The starting design is a 90-residue minibinder with four helices, modelled against a Rap1a immunity protein domain-containing protein from Pseudomonas.

Starting design: SPIELFFALKKVVRKAKKAIRKGESVSEQNEGVEEVLKLIKNREEAESMKPILQVHIKEVKRDFDLDDENAKEFLSALKKGLKYVEKALA

Target: MKAWVGAVALMGMLGSGAAMAAGWDGNTLLGECQSAIRLLDNVRKPSDSDYDSGMCLGQVAGVRYMMSDSGDYSACFPEGGISNTQAARIVVKYLKDNPAILHNEGRFLILLAFHNAYPCK

The predicted pose of the binder on its target:
């Protein structure tokens, strides 16, 4: 039986009560991308803001660019790419389908969303 | 970072898939999963490792017949990694 001494040390370190830093997470991203979709669909609510929509679209575009450029098969996007509206809808669906992970960092969750939507063979 | 951990595991999974397709042993890749888990530096990274393992478990299940012994073995290594991370975060 392999004993994982490093694994035991990790469990002890995490168990010491270290707090996660608050930040831009999946809960914030979900709200921002729902606002972006309403903007793109021309059905904005009074509470929607250009800042929130821009945060979604900018971050989603940045992660898409990184994944397209990486060459490591993180996602296999359709030929010709996808629209900003389609990208935002993919992200929103993934976040809604996976509420247990919404406390994770938003850009990381965008990466997971596209990996899930556009698997490589 | 969580993104770096994603790519580290992705590399191991890609090598495992190649080995499974060739009918070769996945023992090195099973150890590779454990090596990626050693890269976790903090609670944020540990939290991110759960969905990283989950998306790759789904990928292996999608791409291979689970009657394949090497695929079963590698899937078991991924699932053990997931349980380890879940326990560490409990």
């Amino acid at each position: 039986m392999k004993a994982w001494v490093g694994a035991v040390a990790l469990m002890g370190m995490l168990g010491s009560g270290a707090a996660m830093a608050a930040g831009w997470d999946g809960n914030t991203l979900l709200g921002e991308c729902q606002s972006a979709i309403r903007l793109l669909d021309n059905v904005r609510k009074p509470s929607d803001s250009d800042y929130d929509s821009g945060m979604c679209l900018g971050q989603v575009a940045g992660v898409r660019y990184m994944m397209s450029d990486s060459g490591d098969y993180s996602a296999c996007f359709p030929e010709g790419g996808i629209s900003n509206t389609q990208a935002a809808r993919i992200v929103v669906k993934y976040l809604k389908d996976n509420p247990a992970i919404l406390h994770n960092e938003g850009r990381f969750l965008i990466l997971l969303a596209f990996h899930n939507a556009y698997p490589c063979k | 970072s969580p993104i770096e951990l994603f790519f580290a595991l992705k590399k191991v999974v890609r090598k495992a898939k190649k080995a499974i397709r060739k009918g070769e042993s996945v023992s090195e890749q099973n150890e590779g999963v454990e090596e990626v888990l050693k890269l976790i530096k903090n609670r944020e990274e540990a939290e991110s490792m759960k969905p990283i393992l989950q998306v790759h478990i789904k990928e292996v299940k999608r791409d291979f017949d689970l009657d394949d012994e090497n695929a079963k073995e590698f899937l078991s290594a991924l699932k053990k990694g997931l349980k380890y991370v879940e326990k560490a975060l409990a």

The binder's first and third helices lie against a largely hydrophobic target helix bearing F108, L111, L112 and H115, and reach neighbouring loops around target S74 and H103. Its second and fourth helices meet the target's N-terminal stretch, around W4. Nothing here has been tested at the bench: all structures and effects on binding are computed predictions. Each mutant is made from, and compared with, the best design so far, called the template.

Q: What happens with F to L at position 6 and R to L at position 62?

A: The mutant scores far below the template. Binder F6 rests against target L111, L112 and H115, while binder R62 meets target P119 and hydrogen bonds to the backbone of C120. Leucine supplies neither an aromatic ring nor a side-chain hydrogen bond, but the mutant cannot be placed reliably, and either loss could be responsible.

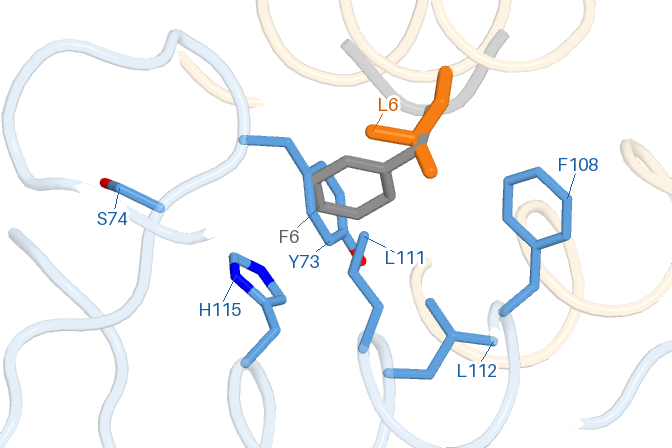
F to L at position 6 near target L111, L112 and H115, with the old side chain gray, the new one orange and target residues blue. Each close-up shows one of several predicted models, with close polar atoms joined by dashes; a bond that most other predictions lack is treated as absent in the text.

Q: How does E to L at position 47 fare?

A: It scores below the template. On the third helix, E47 touches target M20 and hydrogen bonds to H103, whereas leucine finds no lasting partner. Binder I3 also loses target L111. A polar side chain seems better suited to this spot.

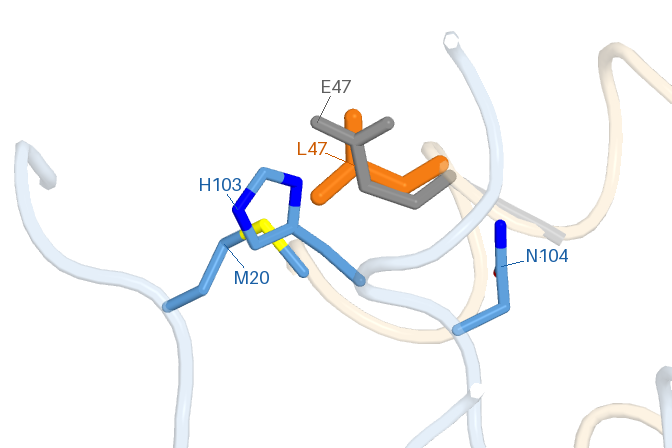
E to L at position 47, with target M20, H103 and N104.

Q: And R to L at position 43, one turn earlier?

A: This scores about level with the template, which is kept. Arginine lies against target M20, and leucine only grazes target L14, S16 and A18, so the arginine contact appears dispensable. Binder I3 again loses target L111, suggesting that this loss alone costs little.

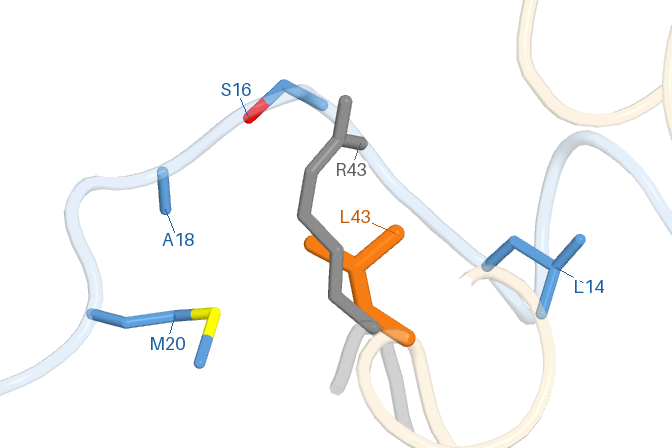
R to L at position 43, with target L14, S16, A18 and M20.

Q: What comes of E to D at position 31 with E to V at position 35?

A: The score is essentially unchanged, and neither substitution is kept. Both positions are on the second helix, and neither engages the target steadily before or after.

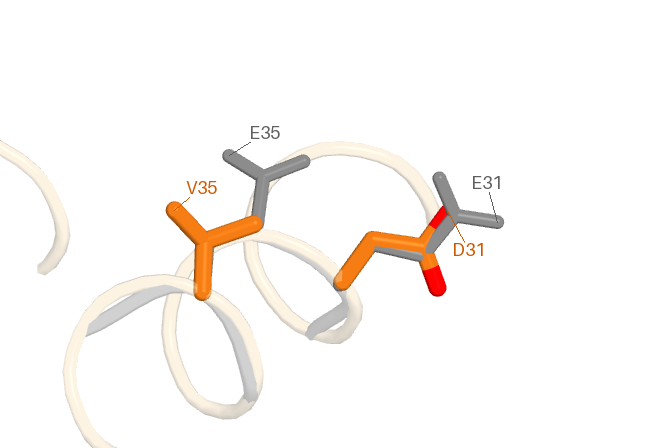
E to D at position 31 and E to V at position 35, with the old binder laid onto the new pose and no target residue near enough to draw.

Q: What about F to Q at position 6?

A: Glutamine scores far below the template. A flexible, polar side chain replaces the ring that covers target L111, L112 and H115, and the predicted placement becomes uncertain. As the only substitution, it suggests that this patch needs a large hydrophobic partner.

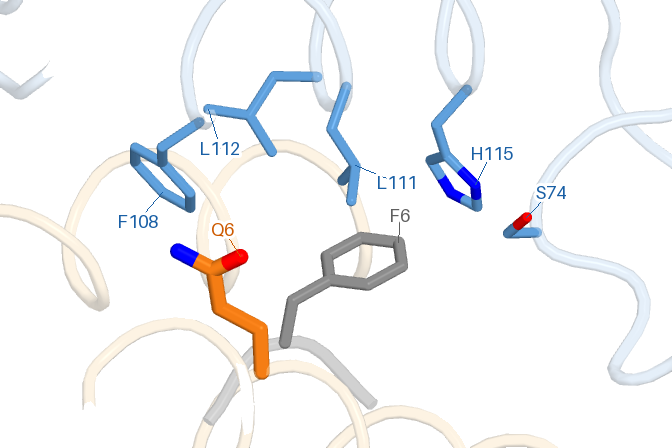
F to Q at position 6, laid onto the earlier design's pose, with target F108, L111, L112 and H115.

Q: How do A to G at position 46 and S to A at position 48 do together?

A: They score above the template, and both are carried forward. Position 46 skims target L14 either way. Binder A48 keeps serine's contact with target F108 and adds a hydrogen bond from its own backbone to target N104, while binder R43 gains one to the backbone of target L14. Alanine favors helices and may suit an aromatic neighbour better than serine does, though neither substitution is tried alone.

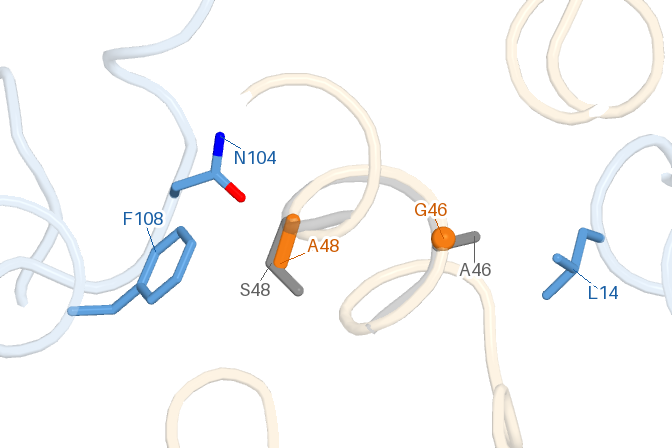
S to A at position 48 and A to G at position 46, with target L14, N104 and F108.

Q: What follows from L to Y at position 37 and D to V at position 63?

A: The pair scores below the template. Binder L37 brushes target L10 and M11, whereas Y37 makes a backbone hydrogen bond to target W4. Position 63 stays at the fringe of target C120. The binder shifts, gaining contacts with target W4 and K121, but its I3 loses target L111 and its K10 loses target Y73 and S74. The new contacts apparently do not make up for the old.

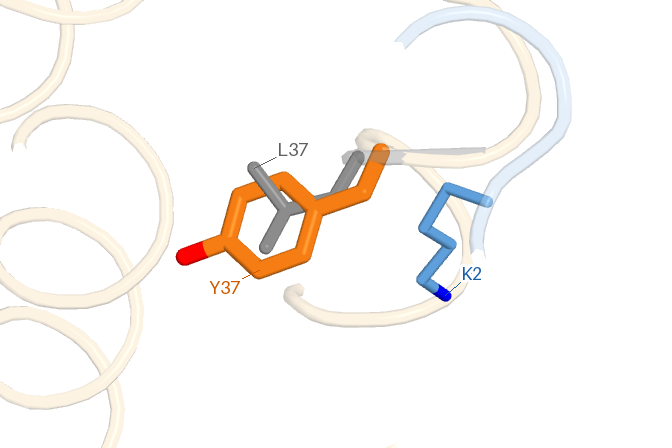
L to Y at position 37 near target K2, with the old binder laid onto the new pose.

Q: Where do K to G at position 41 and E to D at position 59 leave the design?

A: It scores above the template and takes its place. Loop position 41 has no regular target partner in either form, and the shorter acid at 59 keeps the hydrogen bond to target H115. Binder I3 gains target R107, while binder E47, V55 and Y84 lose target M20, L112 and W4, respectively. Glycine may ease the loop's turn, or aspartate may hold its bond with less flexibility, but the contacts do not decide between them.

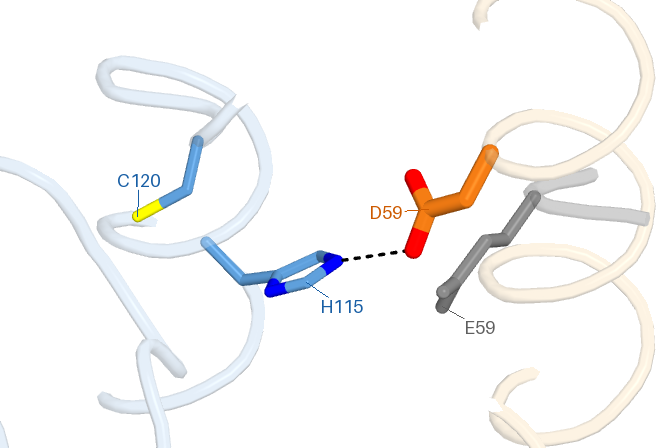
E to D at position 59, with target H115 and C120.

Q: What does E to D at position 47 do?

A: It scores about the same as the template and is not adopted. The binder shifts, but aspartate retains the hydrogen bond to target H103 and also nestles against that residue. Either acid seems to serve.

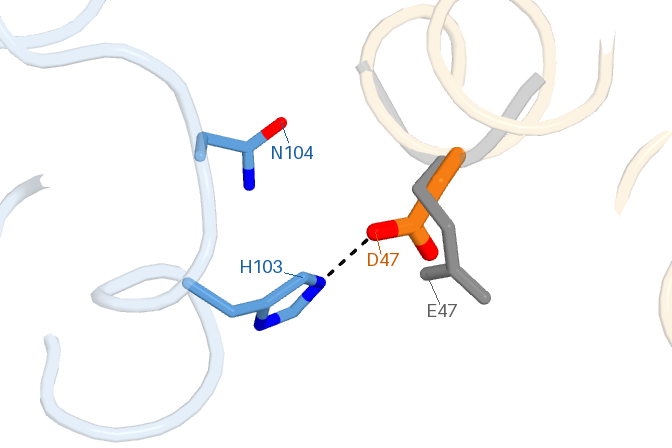
E to D at position 47, with target H103 and N104.

Q: How about R to Y at position 43 with E to W at position 44?

A: The score falls far below the template's. Here binder R43 has no stable target contact and E44 only grazes target N104 and E105, so lost contacts explain little. The mutant has no dependable placement, perhaps because bulky rings fit poorly where charged side chains stood.

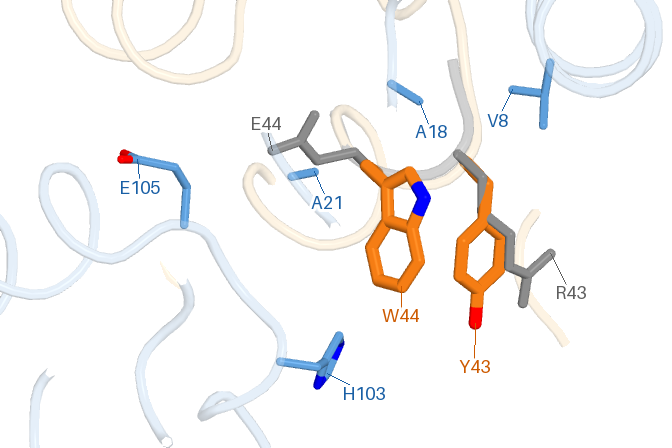
E to W at position 44 and R to Y at position 43, laid onto the earlier design's pose, with target A18, H103 and E105.

Q: What is the effect of K to I at position 38 and G to L at position 41?

A: This mutant scores far below the template. Neither position holds a target contact before or after, yet binder E47 loses its hydrogen bond to target H103. The effect is probably indirect: hydrophobic residues in and beside the loop, one replacing a flexible glycine, may alter how the third helix sits.

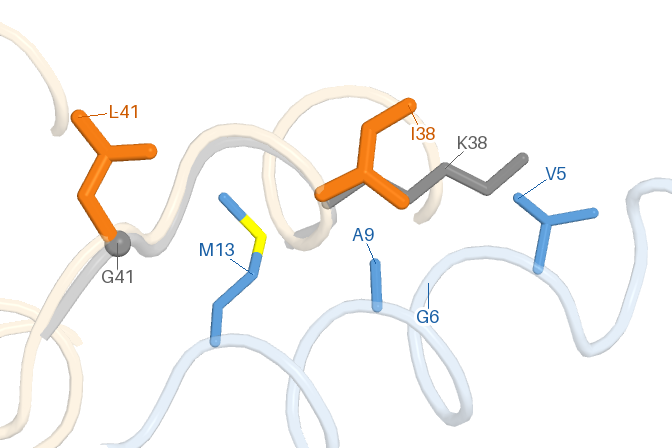
K to I at position 38 and G to L at position 41, with the old binder laid onto the new pose near target V5, G6, A9 and M13.

Q: And I to M at position 3 with G to K at position 46?

A: Together they score below the template. On the first helix, I3 touches target R107, F108 and L111; methionine gives up R107, and the binder shifts. Position 46 has no steady partner either way. Branched isoleucine may fit better, though the added lysine could also matter.

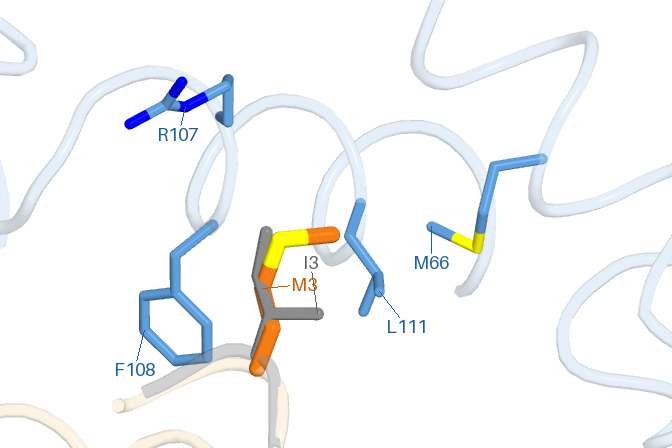
I to M at position 3, with target M66, R107, F108 and L111.

Q: How does F to W at position 6 compare?

A: Tryptophan scores above the template and is carried forward. It keeps the contacts with target L111, L112 and H115, and also reaches target S74, forming a hydrogen bond. Binder F7 loses target S74 and L111, binder V55 loses target H115, and binder E47 regains target M20. The larger ring, with its NH donor, plausibly suits a hydrophobic patch with a polar rim.

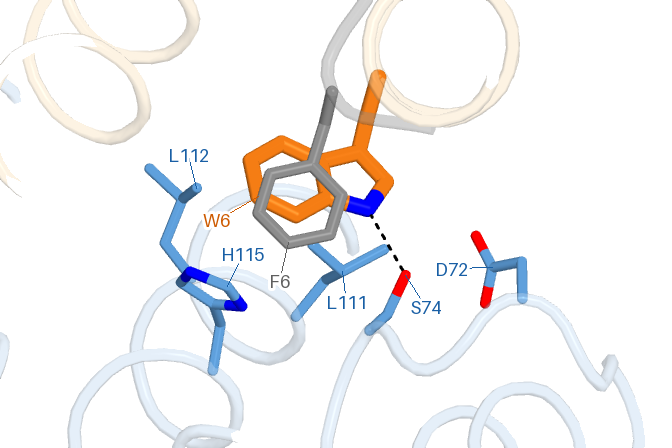
F to W at position 6, with target S74, L111, L112 and H115.

Q: What happens with W to F at position 6 plus G to A at position 81?

A: The result scores far below the template. Phenylalanine gives up the bond to target S74, although binder F7 recovers target S74 and L111, and binder K10 recovers target Y73. On the fourth helix, position 81 loses its faint touch on target W4, and binder A88 loses target L10. Removing tryptophan probably explains part of the drop, and alanine may add to it.

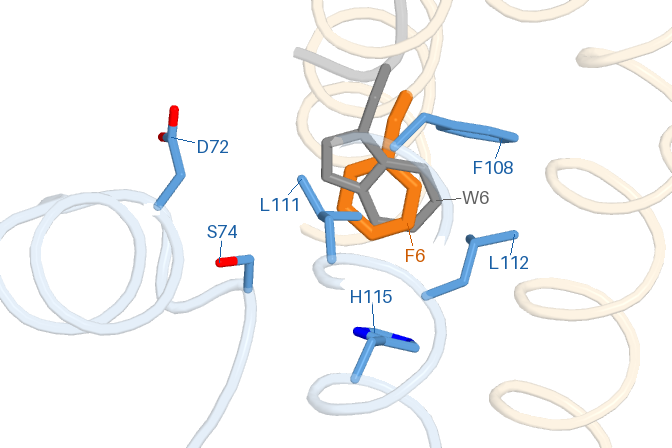
W to F at position 6, with target S74, L111, L112 and H115.

Q: What of E to H at position 44 and K to L at position 80?

A: They score far below the template. Binder E44 rests on target M20 and binder K80 on target W4, but the mutant's placement is too uncertain to read new contacts. Both substitutions remove a charged side chain, and their effects cannot be separated.

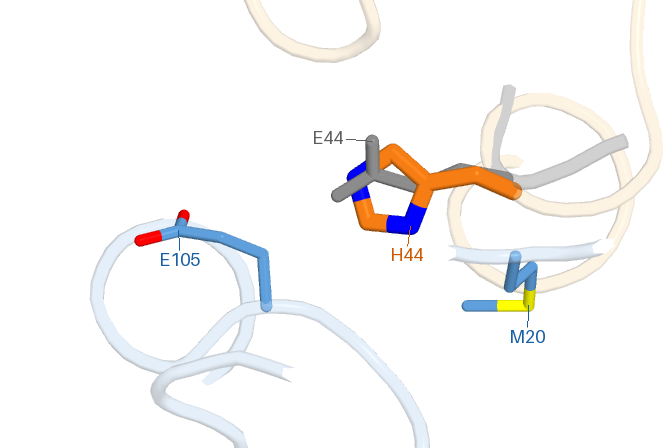
E to H at position 44, laid onto the earlier design's pose, with target M20 and E105.

Q: How does E to D at position 47 fare on the current template?

A: It scores roughly level, so glutamate stays. This time aspartate loses target M20 and the hydrogen bond to H103, merely brushing H103 and N104, while binder R43 moves from target M20 to L14. Given leucine's earlier result, charge or polarity may matter more here than that particular bond.

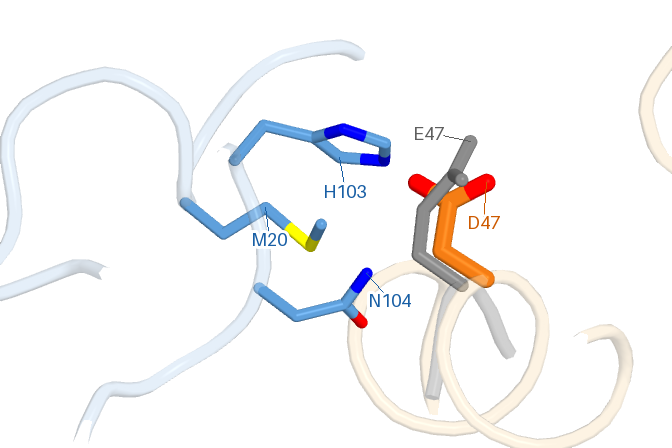
E to D at position 47, with target M20, H103 and N104.

Q: What comes of K to I at position 10 with L to F at position 37?

A: The mutant scores far below the template. Binder K10 hydrogen bonds to the backbone of target D72, which an isoleucine side chain cannot do, and binder L37 lies against target W4, where a ring might crowd. With no trustworthy placement for the mutant, both explanations remain tentative.

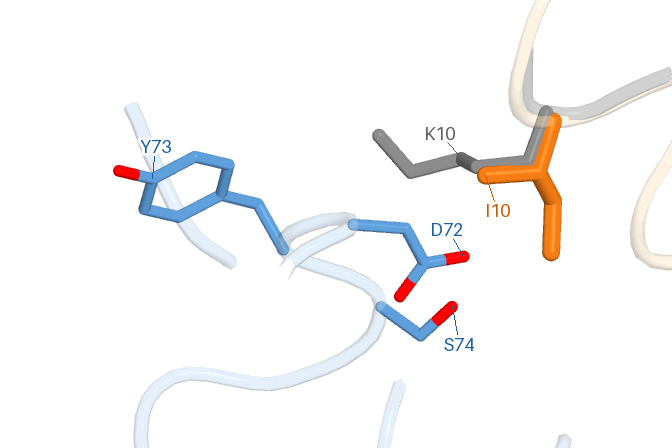
K to I at position 10, laid onto the earlier design's pose, with target D72, Y73 and S74.

The best design overall combines F to W at position 6, K to G at position 41, A to G at position 46, S to A at position 48 and E to D at position 59. It scores far above the starting design, and its interface is predicted with confidence.

Final design: SPIELWFALKKVVRKAKKAIRKGESVSEQNEGVEEVLKLIGNREEGEAMKPILQVHIKDVKRDFDLDDENAKEFLSALKKGLKYVEKALA

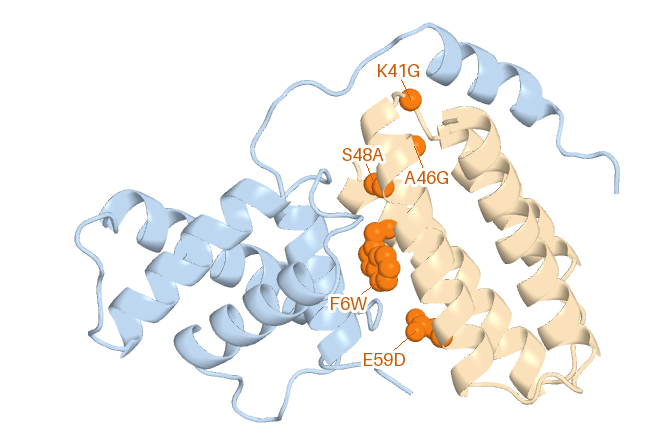
The whole final complex, with the target pale blue, the binder pale orange and side chains that differ from the start as orange spheres.

The predictions favor a binder that covers target F108, L111, L112 and H115 with hydrophobic side chains. The clearest preference is for a large aromatic at binder position 6, ideally tryptophan, which also bonds to target S74. Binder P2, I3, A48, P51 and I52 gather around target F108, and binder F7 meets target M66. At the polar edges, the favored design has an acid at 47 near target H103, aspartate at 59 for target H115 and lysine at 10 for the backbone of target D72. Binder L37, K80, Y84 and A88 line the target's N-terminal stretch, and glycine occupies loop position 41.

The predictions argue against glutamine at binder position 6 and leucine at 47. They also disfavor rings at 37 or 44 and hydrophobic replacements at 10, 38, 41, 62 or 80, though these cautions, like the support for binder G41, G46, A48 and D59, rest only on paired substitutions.